An arginine on a loop, with its long, positively charged side chain, stood out in a site otherwise rich in strand-borne valines and leucines. The target was a discoidin domain-containing protein from Streptomyces, and the binder was a nanobody of 120 residues. All structures and binding outcomes here were computed, and none was measured.

Target sequence: MTDPGAAVDGDAGTAWSPGPDGRMVVDLGAEQHITEIRTQWRGGQGHTPVSQVEFSLDGRTYSGAARLSARGVLRTDRTARYVALRVTTSATRPASLVALNIA

Starting nanobody: DVQLVESGGGLVQAGGSLRLSCAASGFTYDDYGDYWGRQAPGKGREWVSGIFGIGGIKAYASSVKGRFTISRDNAKNTLYLQMNNLKPEDTALYYCARIEFYEDGHDDYWGQGTQVTVSS

Modelled complex:
Amino acid sequence: MTDPGAAVDGDAGTAWSPGPDGRMVVDLGAEQHITEIRTQWRGGQGHTPVSQVEFSLDGRTYSGAARLSARGVLRTDRTARYVALRVTTSATRPASLVALNIA
Amino acid sequence: DVQLVESGGGLVQAGGSLRLSCAASGFTYDDYGDYWGRQAPGKGREWVSGIFGIGGIKAYASSVKGRFTISRDNAKNTLYLQMNNLKPEDTALYYCARIEFYEDGHDDYWGQGTQVTVSS
């Protein structure tokens, strides 16, 4: 039985909680014109890690590395199907991704 | 009561496949993401794959991209993980989680997990 109030503030165990050089790959399902990438992290604005993305059409060759802002946002003008998100964290500044929007 | 219940785990030889299911019930909030995570013995939790939003951007940890496929049947409120080409390092307790998003916060829910064991 799952407890409805079992959300764990500050604990990285329930969402993407990358290690020091964490990387994940987003598959948009088709080539998309991307104008914005937004991330939200547990703890809000003061807990946004340093991150960057790279773009790919085929999921193998990535280019166009771009760093997200201190608020976890990138505005861009790219066509891609795959987006690789790379995040820098540490034991003293862990991070857990709680929302991701790509438009 | 909200509930997430995983199934489909088991013992499989390296190179094999398994399909995990996560049945969600009792949830009424409509702004959420669903995830699979795993925890190997003596290690921390590792995020595996997720779907963000109803129309669902799918994302994968680099270690499973190309081998695992996440999907969701919204009509059945069920999340799936198709795991192919399994390796011994994929051995873990696999759990699903739902994160409900608000303007200034979120709530997390998770199931108890289903064990996947990959033998060499």

Residues are numbered sequentially along each chain, without an antibody scheme. Every change was made in the parent sequence, meaning the best nanobody up to that point.

## Round 1: Ala97

The first change put asparagine in place of Ala97, at the base of CDR3. The starting nanobody had no reliable pose, so the alanine's contacts were unknown. With asparagine, the binder was expected to bind less tightly. Its placement was also uncertain, leaving no contacts to explain the drop.

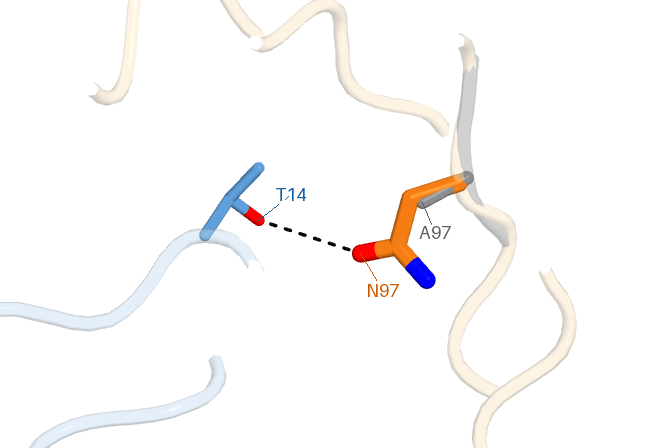
Asparagine (orange) in place of Ala97 (gray) near target Thr14 (blue), with the old binder laid onto the new pose. Here and below, any dashes link polar atoms that lie close in one sampled model; the description keeps to bonds found in a majority of the models.

## Round 2: Asp108

Leucine went in place of Asp108, a CDR3 residue whose partners were likewise unknown. Relative to the parent sequence, this lowered predicted affinity. Again no dependable pose emerged, and the aspartate stayed.

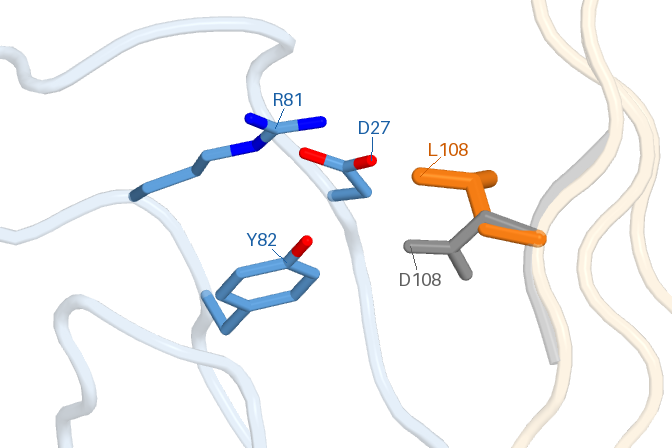
Leucine in place of Asp108, with target Asp27, Arg81 and Tyr82 and the old binder laid onto the new pose.

## Round 3: His106

Tyrosine went in place of His106, also in CDR3 and without assignable contacts. Predicted binding went up sharply, and this variant became the parent sequence. The complex now had a credible pose, in which Tyr106 lay against target Arg42 and Val98 and hydrogen-bonded to the backbone of target Gly43. Its larger ring probably covered those side chains better, while its hydroxyl could reach farther than histidine.

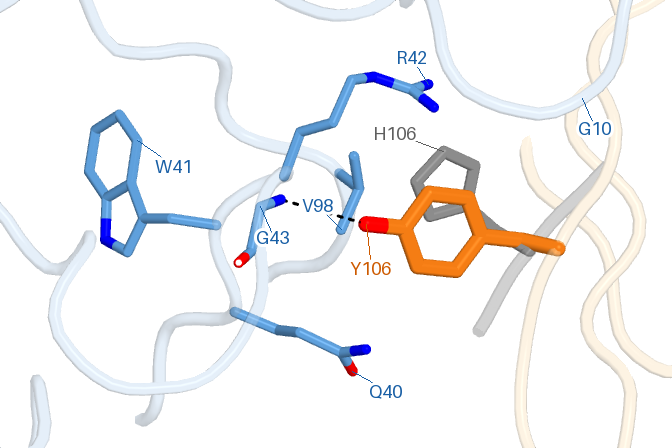
Tyrosine in place of His106, with target residues including Arg42, Gly43 and Val98.

## Round 4: Asp108

Histidine went in place of Asp108, which now rested against target Thr14 and formed a salt bridge with target Arg42. Against the parent sequence, its modelled binding was judged far worse. The pose became uncertain, plausibly because histidine offered the arginine no negative charge.

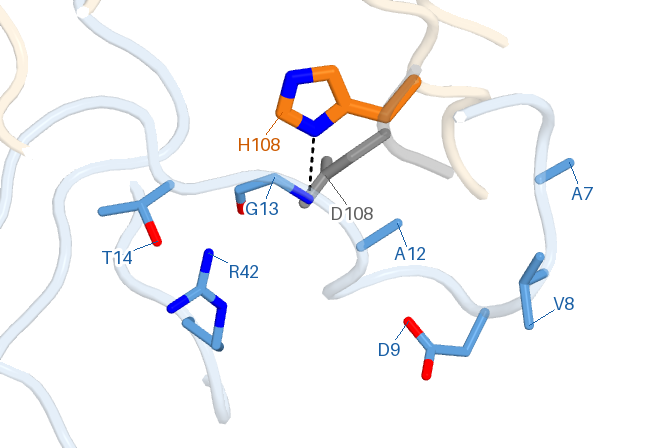
Histidine in place of Asp108, with target residues including Asp9, Thr14 and Arg42.

## Round 5: Asp108

Next came phenylalanine in place of Asp108, beside the same target threonine and arginine. With this change, the binder was expected to bind much less tightly. It could not be placed with confidence. An aromatic ring can stack on arginine, but here that was apparently no substitute for a charge pair.

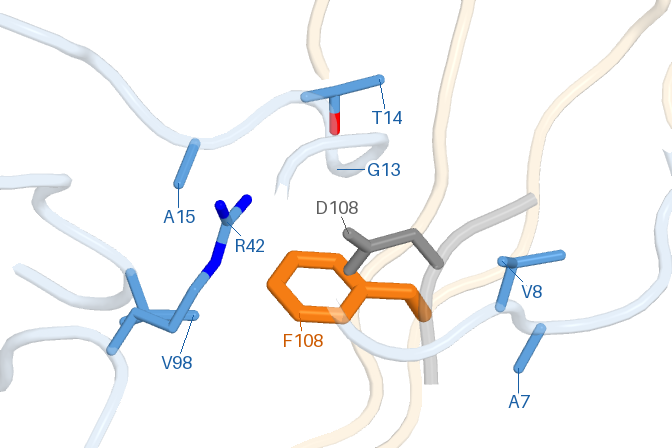
Phenylalanine in place of Asp108, with target residues including Thr14, Arg42 and Val98.

## Round 6: Lys58

Methionine went in place of Lys58 in CDR2, whose backbone hydrogen-bonded to that of target Asp27. Computed affinity fell far below that of the parent sequence, and the pose was no longer reliable. Methionine can make the same backbone bond, so that contact did not explain the loss. Lysine's charge may have attracted the aspartate at longer range.

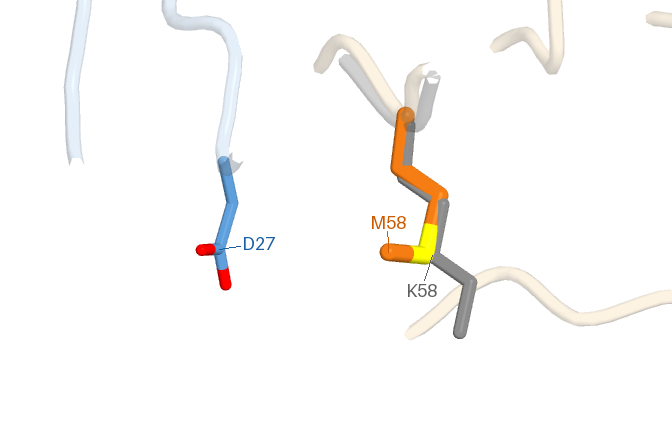
Methionine in place of Lys58, with target Asp27.

## Round 7: Asp108

Threonine went in place of Asp108, the salt-bridge partner of target Arg42. Predicted binding went down steeply, and no trustworthy pose remained. Threonine is small and polar but neutral, which suggested that hydrogen-bonding ability alone could not replace the carboxylate.

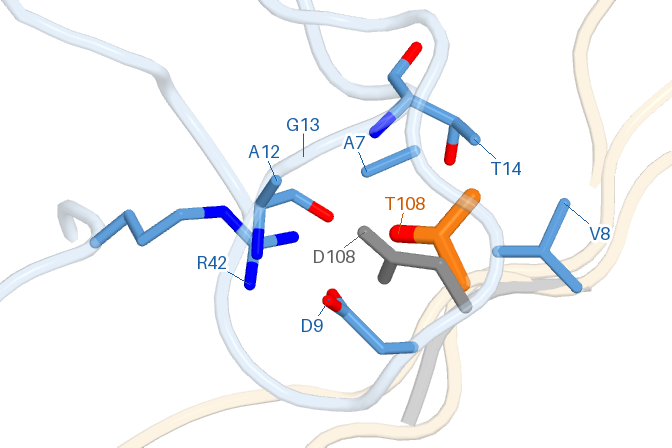
Threonine in place of Asp108, laid onto the earlier pose, with target residues including Thr14 and Arg42.

## Round 8: Ala97

Tyrosine went in place of Ala97, which sat against target Thr14. The variant's computed binding was judged much poorer than that of the parent sequence. Its placement was unresolved. Since asparagine had also fared worse here, the position may have had little room beyond a methyl group.

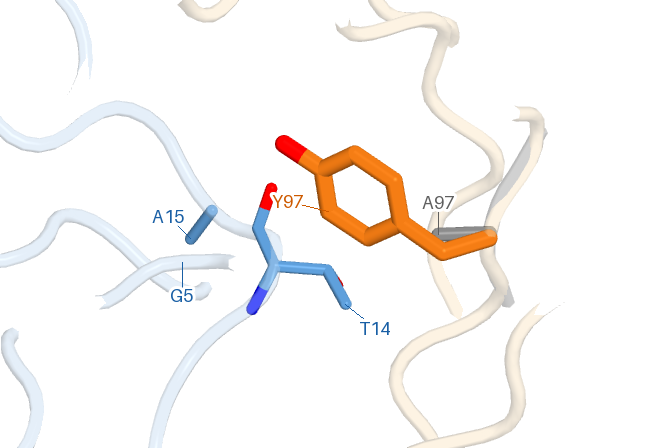
Tyrosine in place of Ala97, laid onto the earlier pose, with target Gly5, Thr14 and Ala15.

## Round 9: Phe52

Leucine went in place of Phe52, a CDR2 residue nestled against target Met24, Leu97, Ala99 and Leu100. The binder was expected to hold far less tightly. It lost its well-defined pose, perhaps because leucine, although hydrophobic, was too small to span this nonpolar patch.

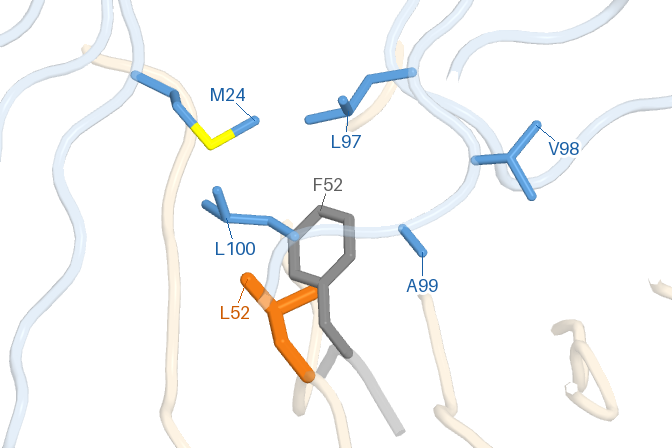
Leucine in place of Phe52, with target Met24 and Leu97 through Leu100.

## Round 10: Tyr106

Tryptophan went in place of Tyr106, which touched target Arg42 and Val98 and bonded to the backbone of target Gly43. With the parent sequence as baseline, this greatly lowered predicted affinity. No convincing pose was found. Aromatic character alone seemed insufficient, since tryptophan, like histidine, has a different shape and lacks the hydroxyl.

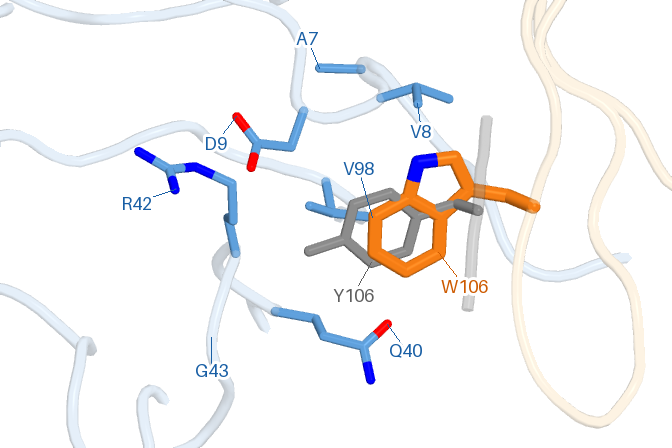
Tryptophan in place of Tyr106, with target residues including Arg42, Gly43 and Val98.

## Round 11: Gly33

Threonine went in place of Gly33 in CDR1, which had no persistent contact with the target. Modelled binding went up substantially, and the new parent sequence carried both Thr33 and Tyr106.

Thr33 hydrogen-bonded to the backbone of target Val98, and the pose shifted. Binder Tyr35 gave up its own bond to that backbone, while binder Ile57 and Ala97 left target Asn101 and Thr14, respectively. Binder Arg45 settled against target Asp11. The short hydroxyl-bearing side chain probably anchored a better fit, and replacing glycine may also have stiffened CDR1.

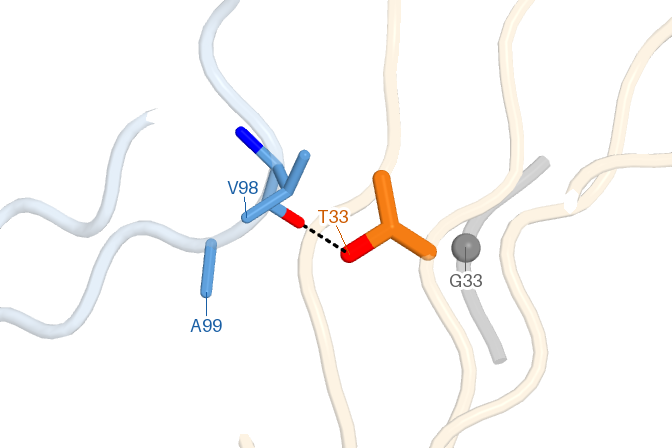
Threonine in place of Gly33, with target Val98 and Ala99.

## Round 12: Asp108

Leucine in place of Asp108 was tried in the new parent sequence, where the aspartate still paired with target Arg42. Its predicted binding was judged far worse. Leucine only grazed target Ala7, Gly13 and Arg42, and the binder moved, losing contacts that included the Thr33 hydrogen bond. New bonds from binder Tyr35 and Ser62 to the target backbone did not compensate. As with the other replacements here, the missing charge was the likeliest cause.

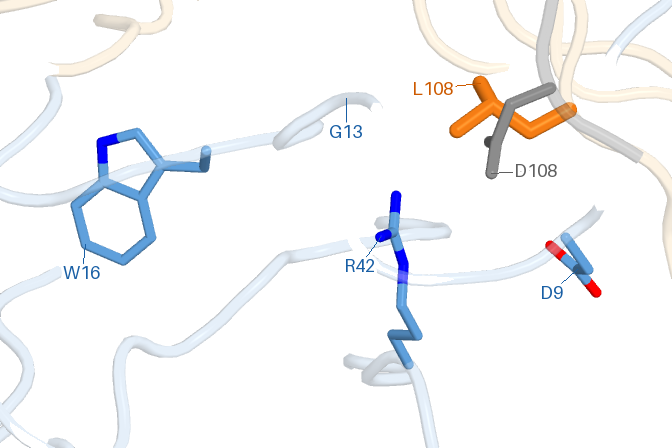
Leucine in place of Asp108, with target Asp9, Gly13, Trp16 and Arg42.

## Round 13: Phe52

Arginine went in place of Phe52, which still covered target Met24, Leu97, Ala99 and Leu100. With arginine, the binder was expected to bind much more weakly. The new side chain hydrogen-bonded to target Asn101 instead of covering the patch. In the shifted pose, binder Ser62 gained contacts with target Arg23, but binder Thr33 lost its bond and Ile57 some of its packing. A charged group apparently suited this greasy surface poorly.

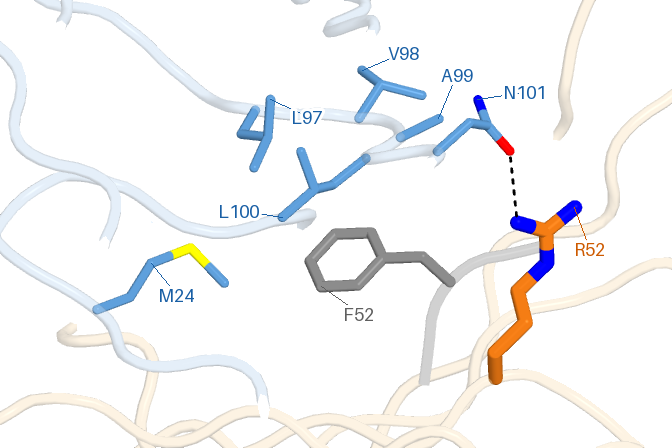
Arginine in place of Phe52, with target Met24 and Leu97 through Asn101.

## Round 14: Phe52

Leucine went in place of Phe52 again, over the same patch but now alongside Thr33. This left computed affinity far below that of the parent sequence. Leucine reached only target Leu100, and the pose moved, separating binder Thr33 from target Val98, binder Arg45 from its packing against target Asp11, and binder Ile57 from target Leu100. The broad ring seemed to seat the surrounding interface too.

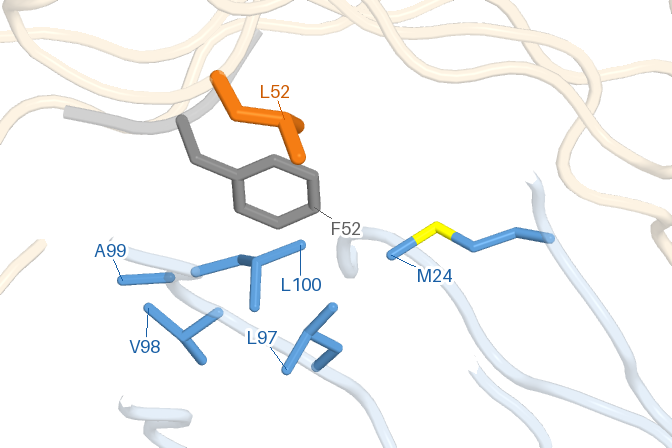
Leucine in place of Phe52, with target Met24, Leu97, Val98, Ala99 and Leu100.

## Round 15: Thr33

Tryptophan went in place of Thr33, the hydrogen-bond partner of the target's Val98 backbone. Predicted binding dropped heavily, and the binder could no longer be placed reliably. The change removed the hydroxyl and probably crowded the target strand.

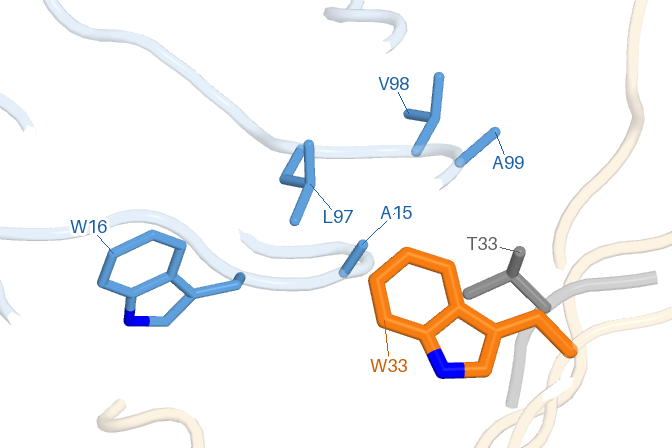
Tryptophan in place of Thr33, with target residues including Trp16, Leu97 and Val98.

## Round 16: Tyr35

Phenylalanine went in place of Tyr35 in CDR1, which only brushed target Ala12. Modelled binding was judged about equivalent, and the parent sequence was kept. Phe35 made no lasting target contact. Binder Ile57 gained packing against target Asn101, while binder Arg45 and Trp110 lost theirs against target Asp11 and Ala12. The hydroxyl appeared to matter little in this pose.

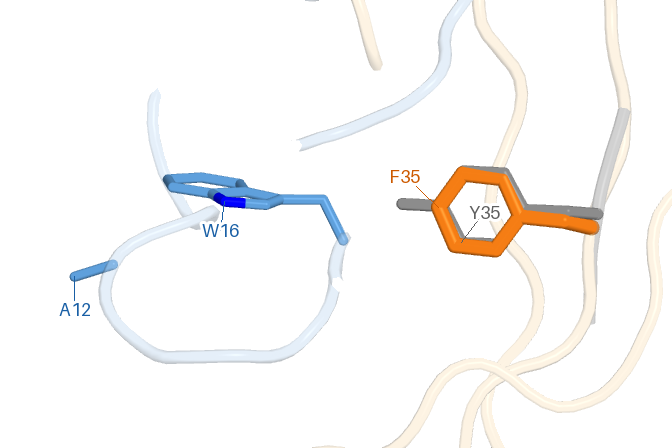
Phenylalanine in place of Tyr35, with target Ala12 and Trp16.

## The resulting design

The best design carried threonine in place of Gly33 and tyrosine in place of His106. It was predicted to bind far better than the start, although confidence in its interface was only moderate.

Final nanobody: DVQLVESGGGLVQAGGSLRLSCAASGFTYDDYTDYWGRQAPGKGREWVSGIFGIGGIKAYASSVKGRFTISRDNAKNTLYLQMNNLKPEDTALYYCARIEFYEDGYDDYWGQGTQVTVSS

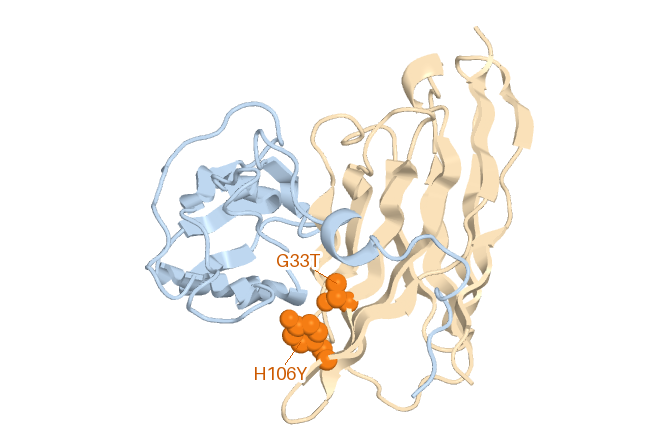
The whole final complex, with the target pale blue, the binder pale orange, and binder Thr33 and Tyr106 as orange spheres.

The predictions favored a binder that met target Arg42 in two ways, with a negative charge at position 108 and a tyrosine at 106 that also lay against target Val98. They favored a broad nonpolar ring at 52 over target Met24, Leu97, Ala99 and Leu100, and a small hydrogen-bonding side chain at 33 for the target's Val98 backbone. Binder Lys58 and Tyr60 added backbone pairing with target Asp27 and Val25, while binder Trp47, Ile57, Ile99 and Phe101 supplied packing that was never tested by substitution.

The changes to avoid, on these predictions, were removing the charge at 108, shrinking or charging 52, enlarging 97, and putting tryptophan at 33 or 106 or methionine at 58. Position 35 accepted either tyrosine or phenylalanine.